How does a binder grip a mostly helical surface where leucines and isoleucines lie among asparagines, lysines and acidic side chains? Covering the oily groups can pay, but any polar group taken out of water needs a new partner. That is the problem posed by this site on a DUF721 domain-containing protein from unclassified Alphaproteobacteria.

The target sequence: MKNFKKINELFSNITKQIYKRHDNNFLIILDNWKLIVGNHLSNKSFPKKLNKDNTLIVMVDNEYLLDFQYQTENFKKKINALLESNTICKIKY

The binder is a 126-residue nanobody, and it starts as: QVQLQESGGGLVMTGGSLRLSCAVSGRGSNLVAAAWFRQAPGKEREFVSGMRLVRETAYSADSVKDRFTISRDKTKNTVYLQMNSLKPEDTAVYYCAATSIVVVKEPWSPEDMSYWGQGTQVTVSS

Computed backbone of the complex, before any changes:
Amino acid sequence: MKNFKKINELFSNITKQIYKRHDNNFLIILDNWKLIVGNHLSNKSFPKKLNKDNTLIVMVDNEYLLDFQYQTENFKKKINALLESNTICKIKY
Amino acid sequence: QVQLQESGGGLVMTGGSLRLSCAVSGRGSNLVAAAWFRQAPGKEREFVSGMRLVRETAYSADSVKDRFTISRDKTKNTVYLQMNSLKPEDTAVYYCAATSIVVVKEPWSPEDMSYWGQGTQVTVSS
């Protein structure tokens, strides 16, 4: 839990620097991750990357993998509402 | 903790214009949407115009979409409703609302909103 939260913060900072100019959609997902998955699950996960085929890769704590898989359609709907498009077609864990 | 305060209402003649303001203050959640609703006497509160704040994308109810425009001034933390070509049917109390919940489905309803202002009266006379 603590370790996953620290990893999430470090990854978020590095990812923002890399994606600053080009992938605005991924930055929107990253900046709003807590609103997408909820406060509890946001501490157990982080979005890793958005592939060109519009698959979102998410790193999750194995203990919570089934919780994430169960809610995948809800997460996709929230992400696409934030992006105002049907961009995300698949989330991979 | 988030507080919304409307201003700019009043009496205006048919065909006139008004600009409503909604000042957003207080320590709050991460807001993702803001909207204007209105309620005429004896009627239910109805959606007027809304904005998704991440991309600042606006939409309005069909009945007003050619006449009303929602906008935002991020530096003043204020949301506006520009109302043009006003009609007597636009007479109502106008409410500013906002939410930190991602609203997936349009049209937005009052139940989607987390915070409300007290309302400002708009009266359009013949």

Residues are numbered sequentially along each chain, not by an antibody scheme. Every structure here, and every gain, loss or tie, is a computed estimate rather than a measurement. Each design is compared with the reference, the best design up to that point.

What does V102I do in the binder's CDR3? It adds one carbon to a valine whose contacts are unknown, because the starting nanobody cannot be placed reliably on the target.

Prediction: The design is predicted to bind better and becomes the reference. I102 nestles against the target's L35, I36, K78 and L82. The extra carbon probably helps fill a hydrophobic patch, to which lysine can contribute its hydrocarbon stem.

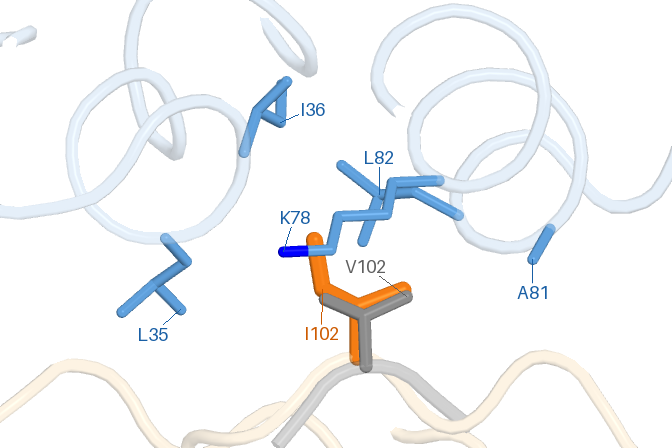
V102I near the target's L35, I36, K78 and L82, with the old side chain gray, the new one orange and target residues blue. Here and below, any dashes link polar atoms that lie close in one sampled model; the text counts only contacts that most of the models share.

How does R55L fare in CDR2? The binder's arginine hydrogen-bonds to the target's N25 and to the backbone of L83.

Prediction: This design scores far below the reference, and no reliable pose emerges. Leucine's side chain cannot donate hydrogen bonds, so the mutation probably removes a polar anchor.

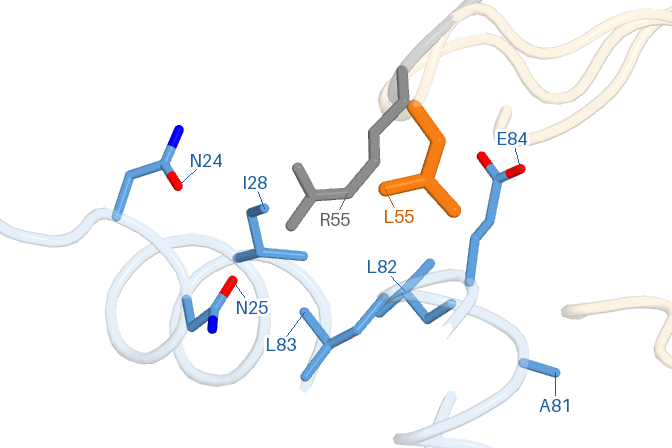
R55L laid onto the earlier pose, near the target's N25, I28, L83 and E84.

What follows from V103L in CDR3, where the valine only grazes the target's A81?

Prediction: The predicted effect is positive, and the mutation is carried forward. L103 lies against the target's K77 and K78, plausibly because its longer side chain reaches their stems. The binder's V104 loses touch with K78, while its N30 gains a hydrogen bond to the target's N32.

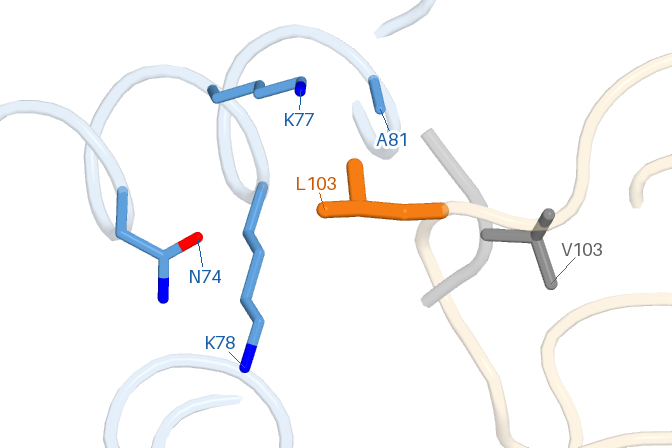
V103L beside the target's K77, K78 and A81.

Does A58T matter? This CDR2 alanine has no lasting contact with the target.

Prediction: The design scores about level with the reference, which stays in place. The threonine finds no steady partner either. The binder's N30 loses its bond to the target's N32, and the binder's T57 no longer presses against E84, yet neither loss shows in the outcome.

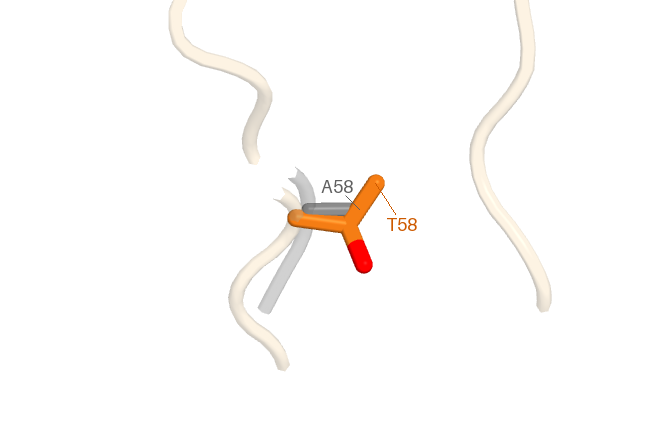
A58T, with the old binder laid onto the new pose and no target residue close enough to draw.

What happens with V32K in CDR1? The binder's valine rests against the target's L82.

Prediction: The mutation is predicted to diminish binding sharply, and the nanobody has no dependable placement. A long, charged side chain is probably a poor fit where a compact, oily one meets leucine.

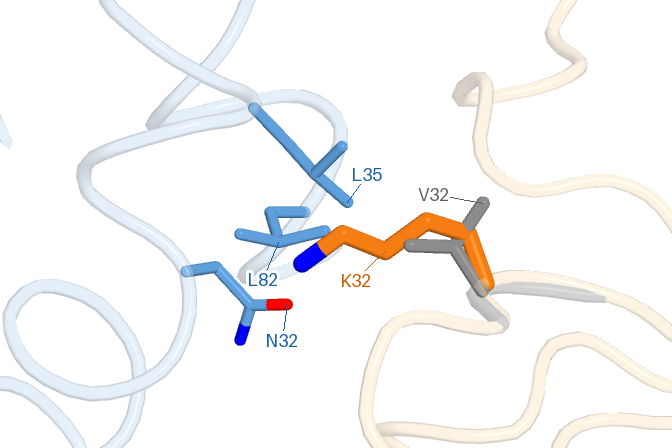
V32K laid onto the earlier pose, near the target's N32, L35 and L82.

What about T57Y in CDR2? The threonine both touches the target's E84 and hydrogen-bonds to it.

Prediction: The design is predicted to bind far more weakly. Y57 still touches E84, but the hydrogen bond is gone and the pose shifts. The binder's N30 loses its bonds to the target's D31 backbone and N32, and the binder's S100 leaves L35. Tyrosine has a hydroxyl too, but apparently holds it too far out to stand in for threonine's.

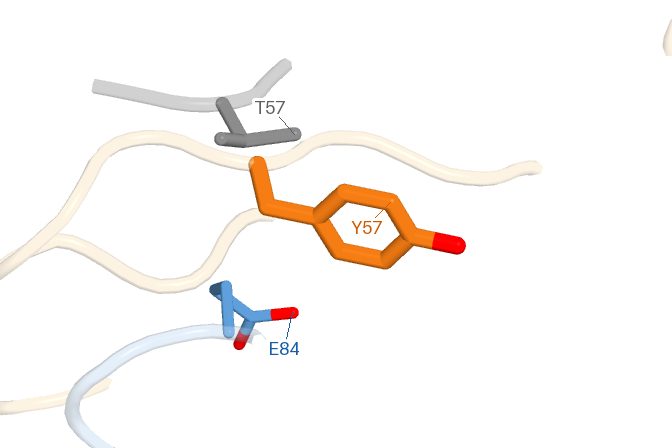
T57Y beside the target's E84.

How does R55H compare? In the current reference, this arginine bonds to the target's N25 and L83 backbone and also lies along E84.

Prediction: It scores far below the reference, with no trustworthy pose. Histidine can form hydrogen bonds, but it is shorter and usually uncharged, so it probably cannot link the same partners.

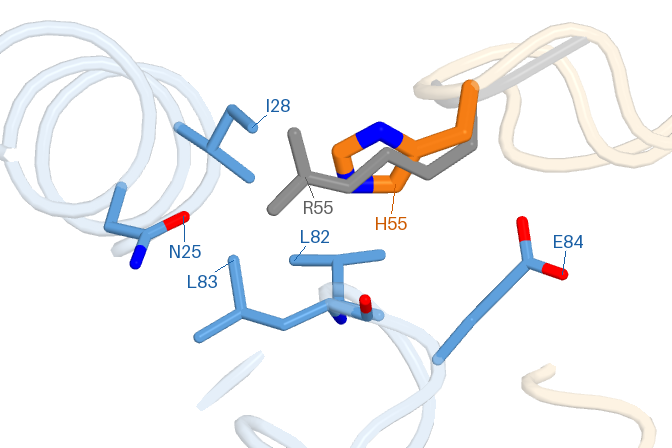
R55H laid onto the earlier pose, near the target's N25, L83 and E84.

What does R55L do now that the binder carries V103L? It replaces the arginine that engages the target's N25, L83 and E84.

Prediction: Once more the predicted effect is strongly negative, and the pose is unresolved. The change in CDR3 does not appear to cover for the missing polar group in CDR2.

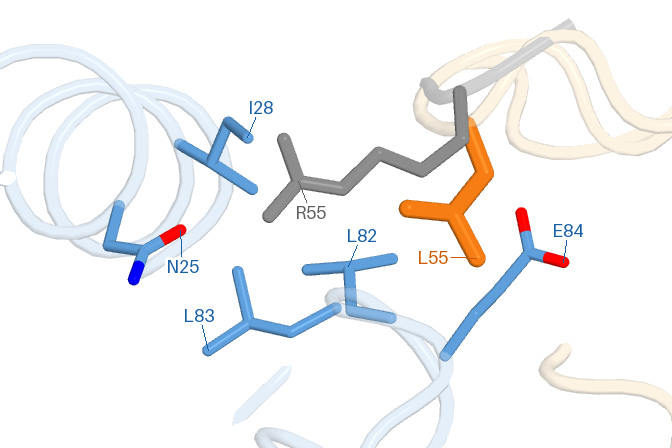
R55L laid onto the earlier pose, with the target's N25, I28, L83 and E84.

What comes of I102L, which moves the branch point of a CDR3 side chain touching the target's L35, I36, K78 and L82?

Prediction: The design is predicted to bind worse. L102 keeps L35, K78 and L82 but misses I36. The binder's V32 also parts from L82, and its S100 from L35. Since leucine and isoleucine contain the same atoms, shape is the likely cause.

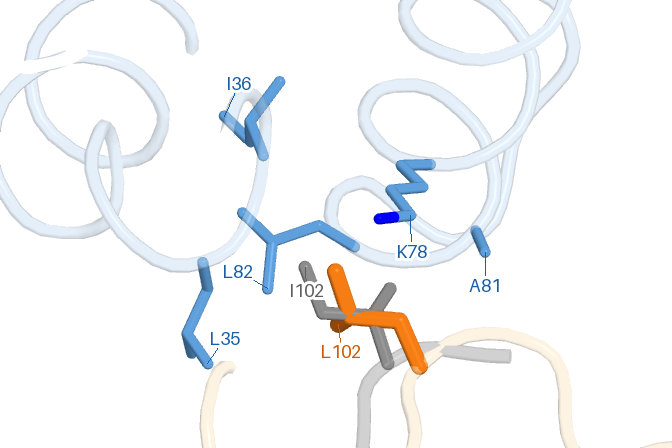
I102L among the target's L35, I36, K78 and L82.

And I102M? Here an unbranched, flexible side chain replaces the isoleucine that meets the target's L35, I36, K78 and L82.

Prediction: This one is predicted to bind much more weakly, although M102 touches the same residues. The losses are in CDR1, where the binder's N30 gives up its bonds to the target's D31 backbone and N32, and the binder's V32 leaves L82. Isoleucine's stiffer shape may seat the nanobody so that both loops can engage.

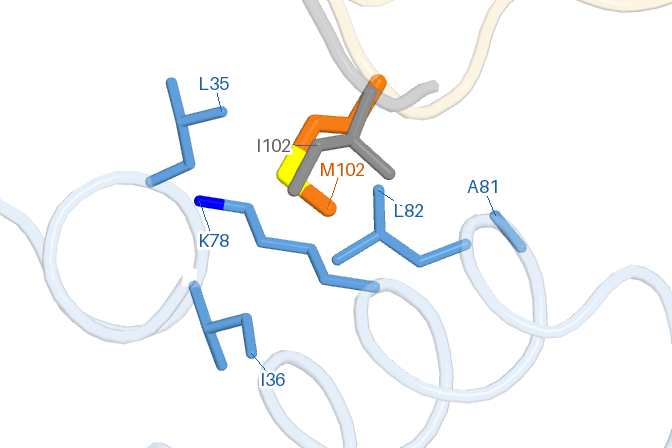
I102M among the target's L35, I36, K78 and L82.

How does R55Y turn out? An aromatic ring with a hydroxyl replaces the arginine that contacts the target's N25, L83 backbone and E84.

Prediction: The design falls far below the reference and cannot be positioned with confidence. A rigid ring with a lone hydroxyl seems unable to mimic arginine's flexible reach and multiple donors.

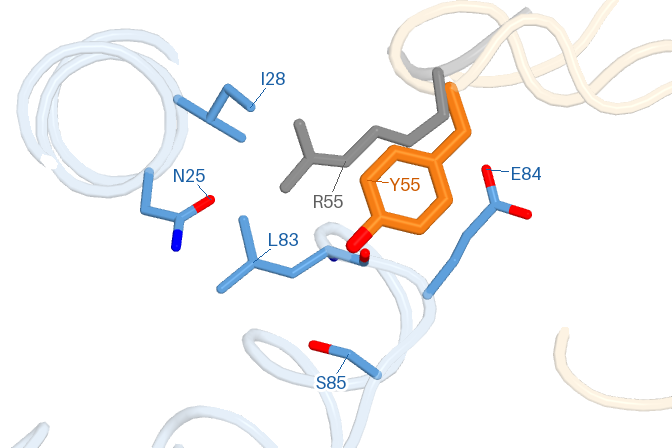
R55Y laid onto the earlier pose, near the target's N25, L83 and E84.

What is the effect of P107T, at a CDR3 proline that makes no persistent contact with the target?

Prediction: It is predicted to boost binding, and this design becomes the reference. T107 has no steady contact either. Elsewhere, the binder's Y59 gains a hydrogen bond to the target's E84, and the binder's V104 returns to K78 as L103 leaves K77 and K78. Removing proline's backbone constraint may let the loop settle differently, though the contacts do not establish the cause.

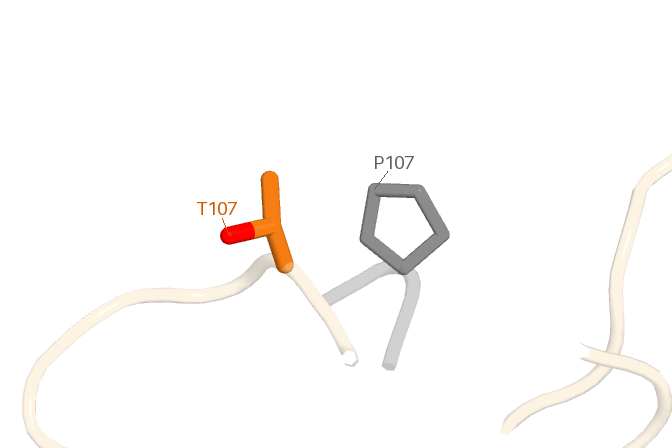
P107T, with no target residue close enough to draw.

Where does V32L land? It adds a carbon to the CDR1 valine that sits against the target's L82.

Prediction: The design is predicted to bind far worse. The binder's L32 reaches L35 as well as L82, but its N30 loses the bonds to the target's D31 backbone and N32, and its S100 comes off L35. Even an oily replacement seems to crowd the neighbors if it is larger than valine.

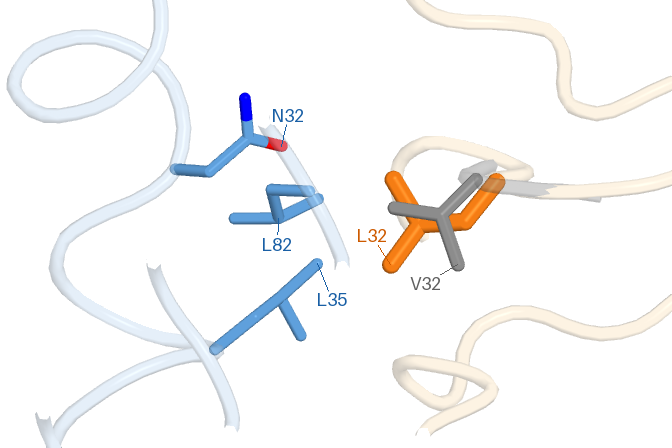
V32L near the target's N32, L35 and L82.

What does V54Y bring to CDR2, where the valine leans on the target's I28?

Prediction: The predicted effect is strongly negative. Y54 keeps I28, adds contact with the target's N32 and L82, and hydrogen-bonds to N32. These contacts do not explain the drop. The ring may be too bulky for the space, and a longer list of contacts need not mean a better fit.

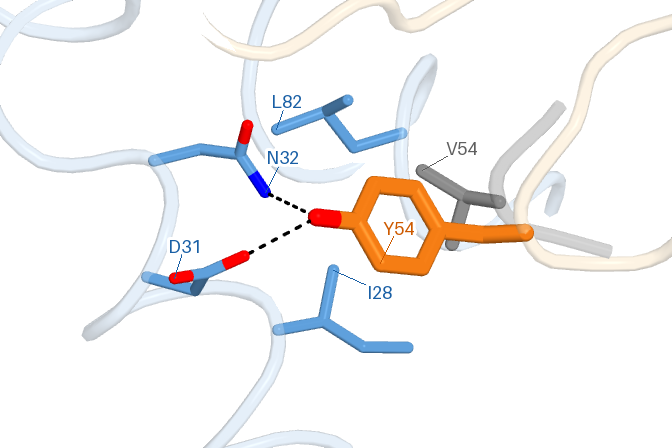
V54Y near the target's I28, D31, N32 and L82.

How does R55Y behave with P107T in place? The arginine still engages the target's N25, L83 backbone and E84.

Prediction: Again it scores far below the reference and yields no convincing pose. Leucine, histidine and tyrosine all point to the same inference, that this position needs arginine's combination of length, charge and hydrogen-bond donors.

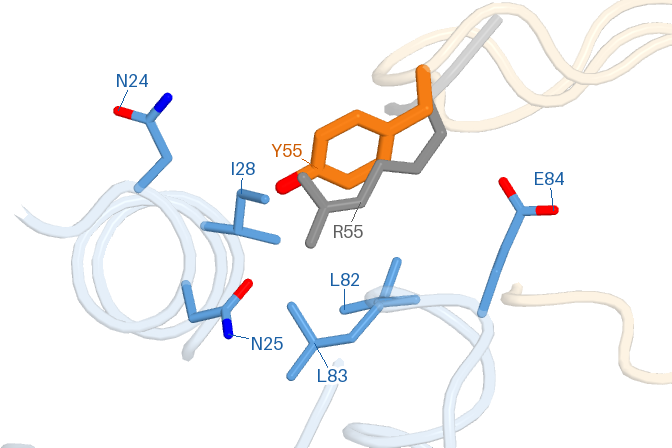
R55Y laid onto the earlier pose, with the target's N25, I28, L83 and E84.

What about T57I, which keeps the branching but drops the hydroxyl of the CDR2 threonine that touches and hydrogen-bonds to the target's E84?

Prediction: The mutation is predicted to diminish binding greatly. I57 touches E84 without bonding to it, and the binder's N30 loses its bond to the target's N32. A new salt bridge from the binder's R52 to E84 does not compensate. Together with T57Y, this suggests that E84 favors a small, well-placed hydroxyl here.

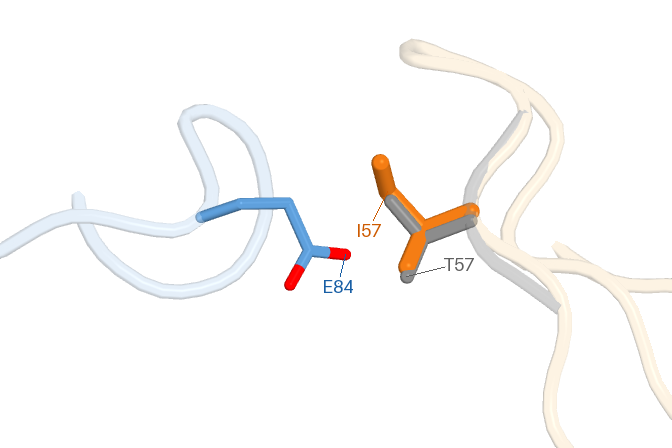
T57I beside the target's E84.

What results from V32N, which puts an amide in place of the CDR1 valine touching the target's L82?

Prediction: The design is predicted to bind far more weakly, and its placement is uncertain. Asparagine is near valine in size but polar. Alongside lysine and leucine, it suggests that the position needs to be both small and hydrophobic.

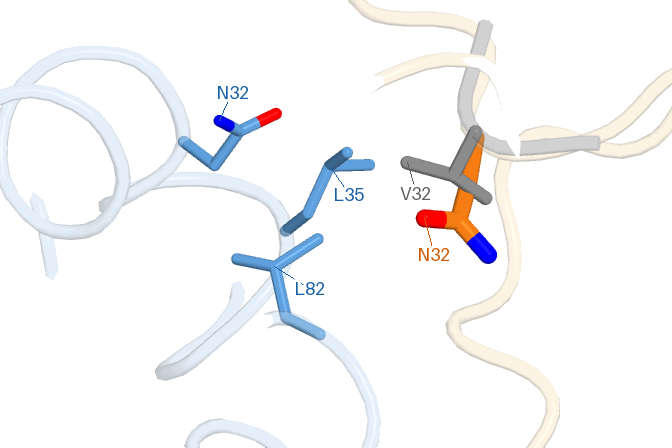
V32N laid onto the earlier pose, near the target's N32, L35 and L82.

The best design overall carries V102I, V103L and P107T. It scores far above the starting nanobody, and its interface is predicted with confidence.

Its sequence is: QVQLQESGGGLVMTGGSLRLSCAVSGRGSNLVAAAWFRQAPGKEREFVSGMRLVRETAYSADSVKDRFTISRDKTKNTVYLQMNSLKPEDTAVYYCAATSIILVKETWSPEDMSYWGQGTQVTVSS

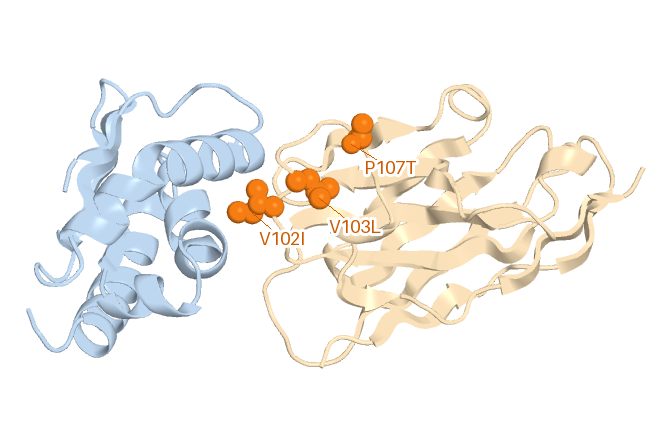
The final complex, with the target pale blue, the binder pale orange and side chains that differ from the start as orange spheres.

So what does this target want? On its hydrophobic patch, the predictions favor a close fit. Isoleucine at binder position 102 covers the target's L35, I36, K78 and L82, and scores above valine, leucine and methionine. Around it, the binder's V32 meets L82, V54 meets I28, S100 meets L35 and V104 meets K78.

On the polar side, the predictions favor arginine at binder position 55 for the target's N25, L83 backbone and E84, and threonine at 57 for E84, which the binder's R52 and Y59 also contact. The binder's N30 bonds to the target's D31 backbone and N32, and several lower-scoring designs lose one or both of those bonds. Leucine at 103 and threonine at 107 are favored too, although neither keeps a steady contact in the final model.

The predictions argue against replacing the binder's R55 or T57, putting a larger or polar residue at 32, or placing a bulky ring at 54. They favor compact, well-shaped hydrophobic side chains that leave the surrounding hydrogen bonds intact.